# Side-chain edits in a nanobody against a bacterial phosphoserine phosphatase

Target, phosphoserine phosphatase: MIEQNNRVLALFDFCETLVEFQSAARYLEIIANYRGYNMKQGLGHRVCAKLKRKVGKRIQKVLPKSYRNKFIQKPVNFEVLRGLGLKEAENIAQDFFEKELLLRVNERIMERVRYHQKLGHTIAIVSGGFEIYIRIFAKHFGIQYVVAVSLESSEGVLSGNMAGIHTMEHRKLYKLSQTLDLSMYDLAQSYAYSDCPSDIPLLSLVGNGIVVECGKDIEWAKILGFEIV

Starting nanobody, with both chains numbered sequentially: EVQLVESGGGLVQPGGSLRLSCAASGFTLEYFMMSWVRQAPGKGLEWIGRIRPLDITDYNPSLKSLVTISRDNSKNTLYLQMNSLRAEDTATYYCATRGGGGGDIGGLKYWGQGTTVTVSS

Predicted structure:
Amino acid sequence: MIEQNNRVLALFDFCETLVEFQSAARYLEIIANYRGYNMKQGLGHRVCAKLKRKVGKRIQKVLPKSYRNKFIQKPVNFEVLRGLGLKEAENIAQDFFEKELLLRVNERIMERVRYHQKLGHTIAIVSGGFEIYIRIFAKHFGIQYVVAVSLESSEGVLSGNMAGIHTMEHRKLYKLSQTLDLSMYDLAQSYAYSDCPSDIPLLSLVGNGIVVECGKDIEWAKILGFEIV
Amino acid sequence: EVQLVESGGGLVQPGGSLRLSCAASGFTLEYFMMSWVRQAPGKGLEWIGRIRPLDITDYNPSLKSLVTISRDNSKNTLYLQMNSLRAEDTATYYCATRGGGGGDIGGLKYWGQGTTVTVSS
């Protein structure tokens, strides 16, 4: 009989961790193509890519001070989303899940999800990606919680703005703490999985911070002594 | 380069209080798990407690009522407040951190030089 332990939390980043690509940028690209927009000047794509590269290159310096500046130096606005019907965005998210997310799942990391599920651990996705498609992924794989970017809508229409707390960088932990009562979990026995040095606070929150190797520089993880998979 | 420098040790009478400091450089202390560990003369290492991001703390049960771990992020400094000190609290006190793994002594990679506390009449 396998002992169940619902006091253990398993936290997973989404992009380059559970799926093998930059999902937020791709979702915006799909919507831009649907609406006839030119995405080369889109803010969302540059924001995601820029944050990962910048943090990775500066791990040996005062990396966490740059977290206070959020690396995002402009208000995050997703112009390609403005005026899109919420139902349309949801239908596109469902299609994106079926045609792209499912085909690019990181099976090595999904084995870790299934391991934690088998042991009765509480699982959360904690991501700078969009809740609208991540919740579909979570529902499909039986993942209980999603802490991600919420898109603002009014009367069934997207405004192009984020709703509520931004989930990039240190703000992931803040939104996580608003979504889950962390005092209910044994954090020393809990797990976190991420590929990116910007998630050092998430990886440090738990006793088993695990860095996912995805072909990028992992010297920061070796220097800091994180487990690497 | 990661550096941890403890200070604030010294001679204190039984029943007294003392606050130790650990100045961190080379990283932003706020975002990492930090531990306090001590070693009494002729004895092994004893884990005191730790503080995690979001200021979540946990302590060695045998010391829980006597110690408080805190930090001042504006000074990048970790603190250990000790109260009701006893002769058995005489030890060298270290701050330490890890990158990954468990929060126990075996997982700590970066250590300060230590500061010595002597509890004596």

All structures and outcomes here were computed predictions, not measurements.

Step 1. With F32G, the binder was predicted to bind less avidly than the starting design, which remained the reference. F32, in the binder's CDR1 loop, had rested against target I200 and L224. Glycine has no side chain to cover this hydrophobic patch, which probably explained why the variant could not be placed reliably.

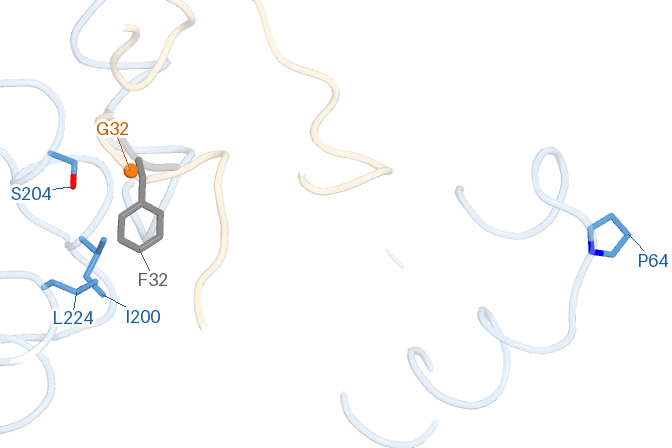
F32G near target I200 and L224, with the old side chain gray, the new residue orange and target residues blue. Dashes in these pictures mark polar contacts in a single prediction; only those that persist from model to model count as bonds in the text.

Step 2. Under Y31D/R52Y/G102S, predicted affinity moved downward. Binder Y31 had lain against target H170 and P201, while binder R52 had hydrogen-bonded to the target backbone at L205 and V206, and binder G102 to that of target G207. No dependable pose emerged, so the loss could not be assigned to one edit.

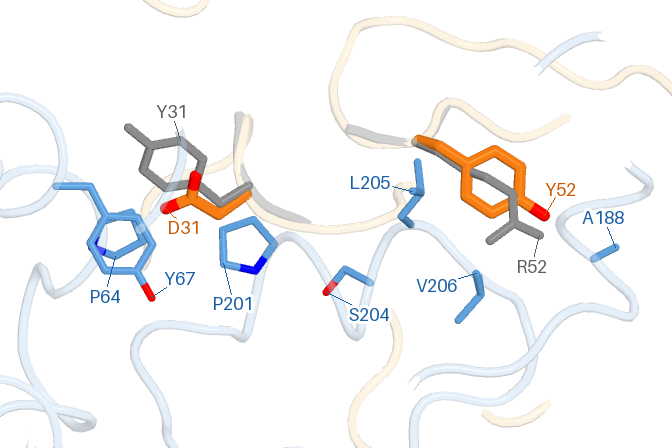
R52Y and Y31D, overlaid on the reference pose near target P201, L205 and V206.

Step 3. As far as predicted binding went, T28L/Y31K was detrimental. Binder T28 had made no lasting contact, whereas Y31 had covered target H170 and P201. A flexible, charged lysine may have replaced that ring poorly, though the edits were not separated and the pose was uncertain.

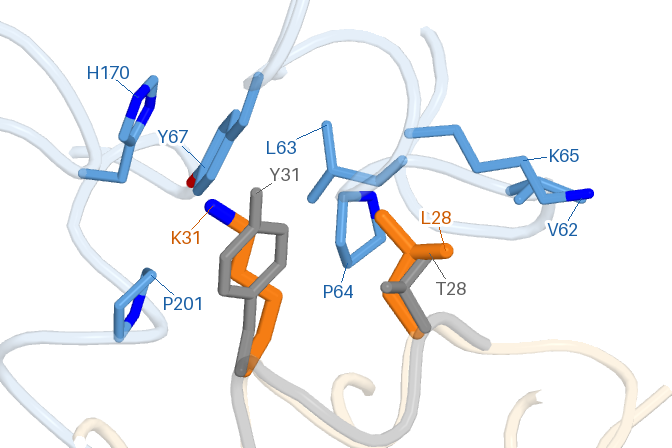
Y31K and T28L, overlaid on the reference pose near target V62, H170 and P201.

Step 4. Once Y31F/P53F was introduced, the binder was expected to bind more loosely, and the start remained the reference. P53, in the binder's CDR2, had nestled among target L173, P201, S204 and L205. Phenylalanine may have been too bulky there, but no trustworthy pose was available to check this.

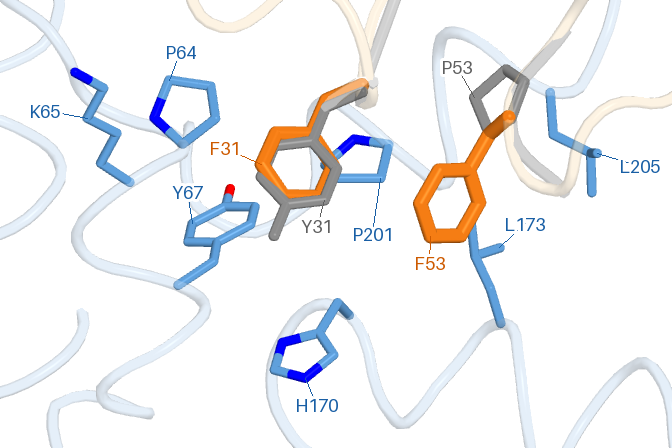
Y31F and P53F, overlaid on the reference pose near target L173, P201 and L205.

Step 5. The complex bearing Y31F/R52V/G99L was predicted to be tighter, and this variant became the reference. Binder F31 kept target P201, lost target H170 and hydrogen-bonded through its backbone to target S204. Binder V52 exchanged arginine's hydrogen bonds for nonpolar contact with target L205. In CDR3, binder L99 lay against target V62 and L224, and the backbone bond to L224 passed from binder position 99 to G100. Elsewhere, binder F27 gained target V62, binder F32 lost target L224, and binder Y110 lost its bond to target I223. Better hydrophobic coverage may have helped, but no edit could be credited alone.

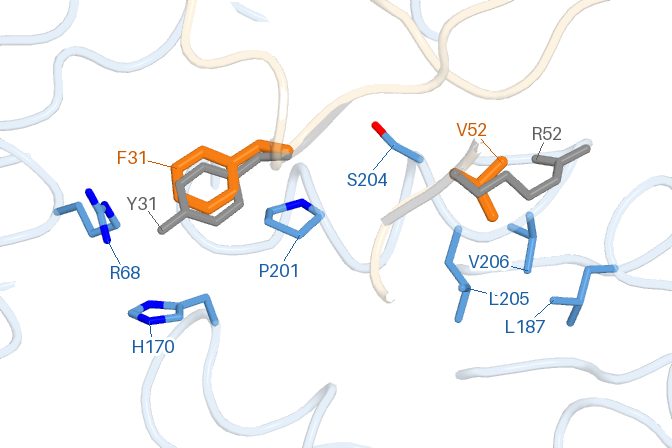
Y31F and R52V near target P201, S204 and L205.

Step 6. With G103V, the binder was predicted to bind far less avidly, and the edit was not kept. G103, in the binder's CDR3, had no stable partner on the target, and the variant had no reliable pose. The contacts did not explain the loss.

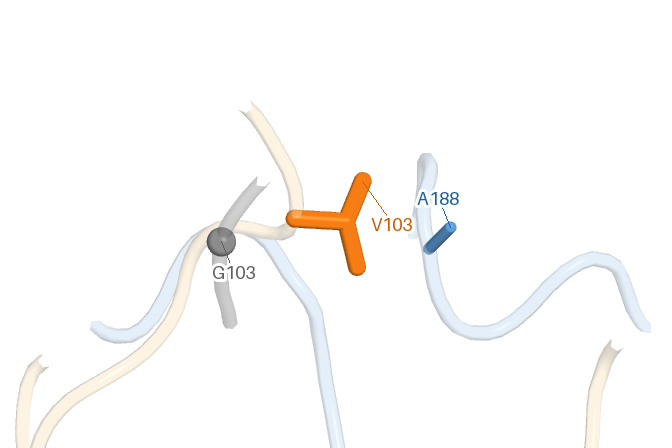
G103V near target A188.

Step 7. Under F31L, computed affinity moved sharply downward, and the binder's placement became uncertain. Binder F31 had leaned on target P201 while its backbone bonded to target S204. Leucine is also hydrophobic, so this single edit suggested that shape mattered: a flat aromatic face often stacks well against a proline ring.

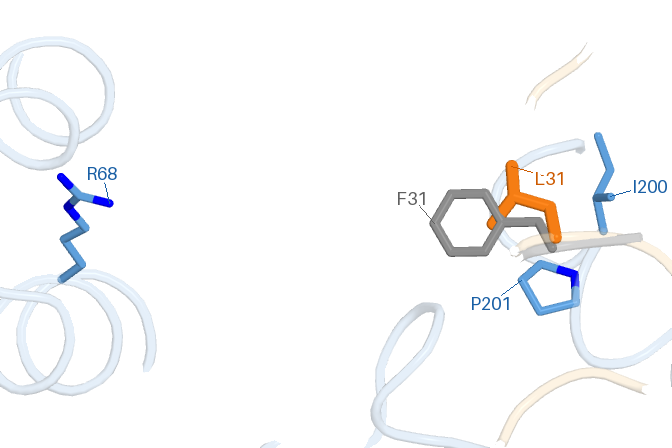
F31L near target I200 and P201.

Step 8. For predicted binding, F32W/L54I/L99I was strongly detrimental. Binder F32 had contacted target V62 and I200, binder L54 target L173 and Y174, and binder L99 target V62 and L224. All three stayed hydrophobic, yet no convincing pose remained. A larger ring, or branching closer to the backbone, may have spoiled the fit.

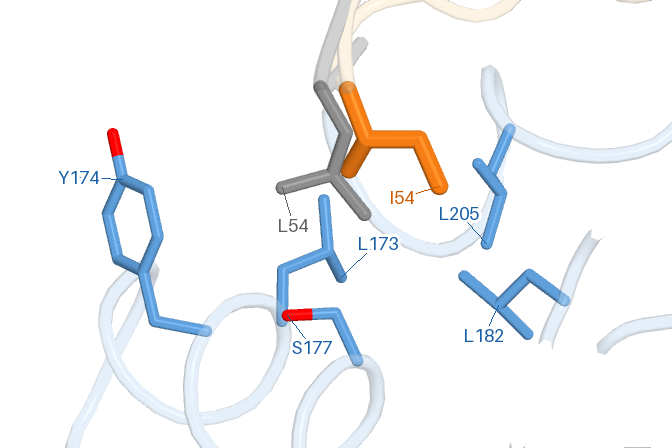
L54I, overlaid on the reference pose near target L173 and Y174.

Step 9. Once L54V/I56F/R98L was introduced, the binder was expected to bind much more loosely, with no settled pose. The edits shortened the side chain facing target L173 and Y174, enlarged the one facing target L182 and L187, and removed an arginine bonded to the backbone of target G225. Any of these could have contributed.

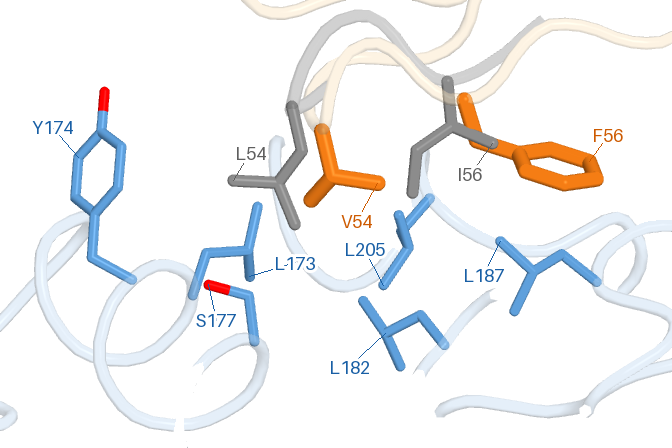
L54V and I56F, overlaid on the reference pose near target L173, L182 and L187.

Step 10. The complex bearing L54F/G100R was predicted to be far looser, and its geometry was unresolved. Phenylalanine may have crowded target L173 and Y174, where binder L54 had fitted. Alternatively, arginine may have disturbed the loop shape that let binder G100 bond to the backbone of target L224.

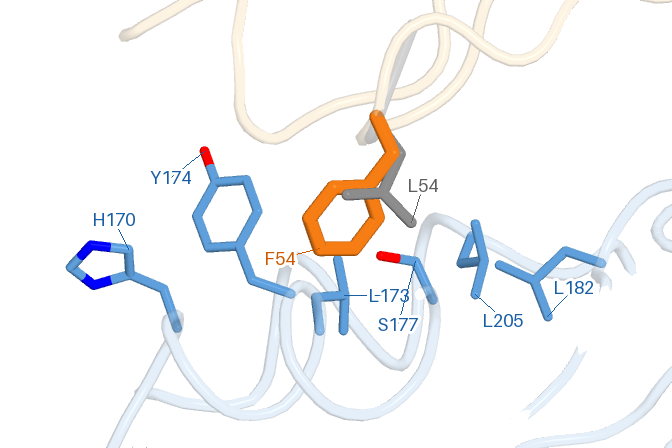
L54F, overlaid on the reference pose near target L173, Y174 and S177.

Step 11. With F27D, the binder was predicted to bind far less avidly and could not be positioned with confidence. F27, in the binder's CDR1, had rested on target V62. A charged aspartate probably suited that nonpolar neighbour poorly, and losing the ring may also have unsettled the loop itself.

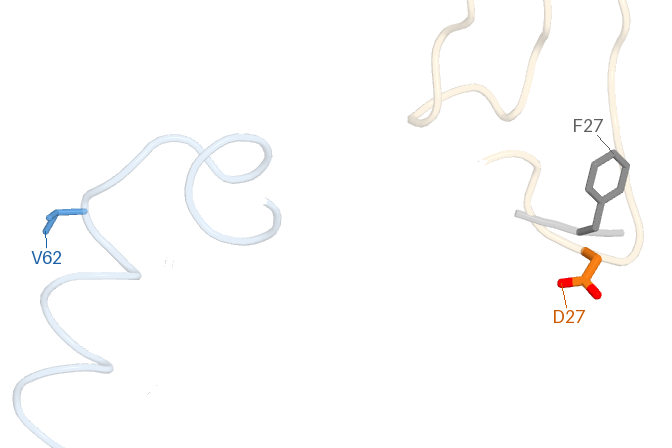
F27D near target V62.

Step 12. Under V52R/G102P, modelled affinity fell steeply, leaving the step 5 variant as the reference. Binder V52 had touched target L205, and binder G102 had shared a backbone hydrogen bond with target V206. Proline restricts the backbone and lacks an amide hydrogen, so it may have disrupted this pairing. The pose was unreliable, however, and the returning arginine could also have contributed.

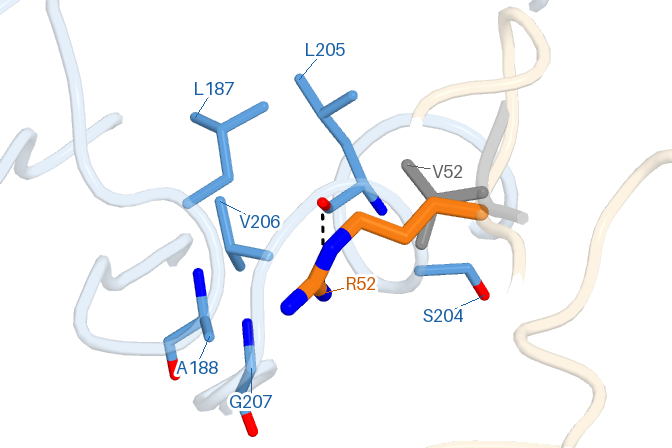
V52R near target L187, L205 and V206.

Step 13. As far as predicted binding went, M33R/R98G was beneficial, and the variant became the reference. In CDR1, binder M33 had only grazed target S204, whereas R33 lay against it and hydrogen-bonded to the target backbone at L203, S204 and V206. Arginine's long reach and multiple donors suit exposed carbonyls. Binder G98 gave up the bond to target G225 and just brushed target L224, while binder F32 regained target L224 and binder P53 regained target L205. The new bonds plausibly outweighed the lost one, although neither edit was tested alone.

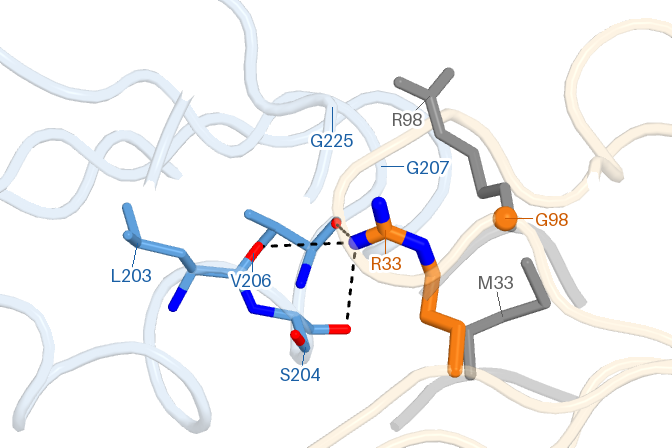
M33R and R98G near target L203, S204, V206 and G225.

Step 14. Once G103V was introduced into this reference, the binder was expected to bind more tightly, and the edit was carried forward. Binder V103 settled against target G207, where glycine had made no lasting contact. The same edit had been strongly unfavorable in step 6, and the two backgrounds differed only by M33R/R98G. That pair may have repositioned CDR3 or anchored the binder enough to accommodate valine.

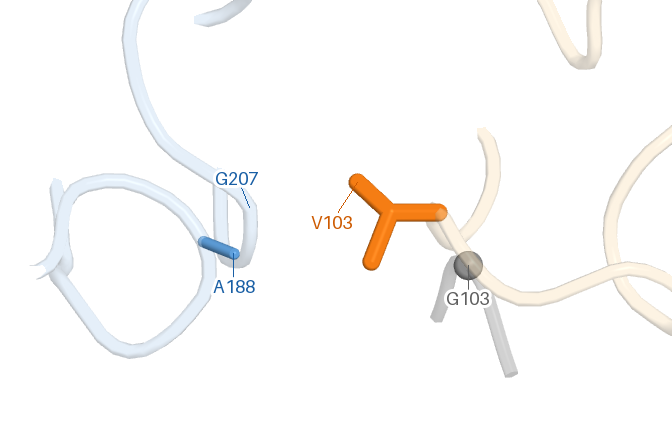
G103V near target A188 and G207.

Step 15. The complex bearing T28P/G98A was predicted to be looser, so the reference stayed. Binder P28 reached target R58, and binder A98, like glycine, only skimmed target L224. Binder L99 gained contact with target V62, and binder G101 a backbone bond to target L224. However, binder F31 lost its bond to target S204, binder F32 its contact with target L224, and binder R33 its bond to target L203. These losses apparently mattered more than the gains.

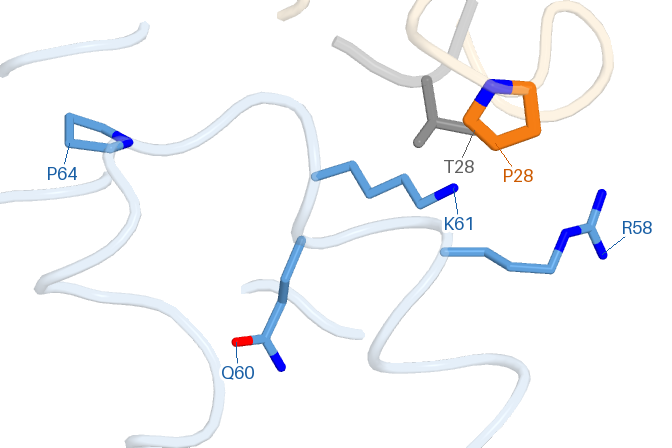
T28P near target R58 and Q60.

Step 16. With G26Y/T28F, the binder was predicted to bind about as before, and the reference was kept. Neither CDR1 position had held a steady contact. Binder Y26 now brushed target Q60 and binder F28 lay against target L63, but these peripheral contacts brought no evident benefit.

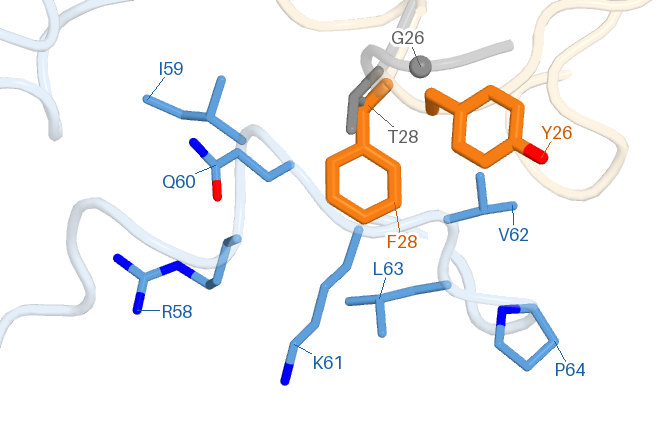
T28F and G26Y near target Q60 and L63.

The best design overall was the step 14 variant, which carried Y31F/M33R/R52V/R98G/G99L/G103V. It was predicted to bind far better than the start, with a confidently modelled interface.

Final sequence: EVQLVESGGGLVQPGGSLRLSCAASGFTLEFFRMSWVRQAPGKGLEWIGRIVPLDITDYNPSLKSLVTISRDNSKNTLYLQMNSLRAEDTATYYCATGLGGGVDIGGLKYWGQGTTVTVSS

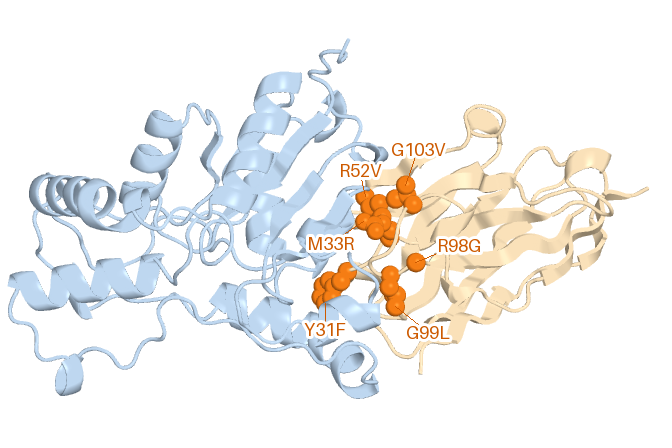
The final complex, with the target pale blue, the binder pale orange and side chains that differ from the start as orange spheres.

Against this target, the predictions favored closely fitted hydrophobic side chains combined with hydrogen bonds to the target backbone. In the binder's CDR1, that meant aromatic rings at 31 and 32, covering target P201, I200 and L224. Beside them, binder R33 bonded to the backbone of target L203 and V206, and binder E30 to target H170. In CDR2, the binder's aliphatic V52, P53, L54 and I56 covered the surface around target L173, L182, L187 and L205. In CDR3, binder G100 paired with the backbone of target L224, and binder V103 met target G207, though valine was favored only with M33R/R98G present.

The predictions disfavored losing the binder's rings at 27, 31 or 32. Variants that reshaped binder residues 53, 54 or 56, or replaced glycine at 100 or 102, also fared worse, although those edits were only tried in combination. Extra contacts from binder positions 26 and 28 came with no predicted gain.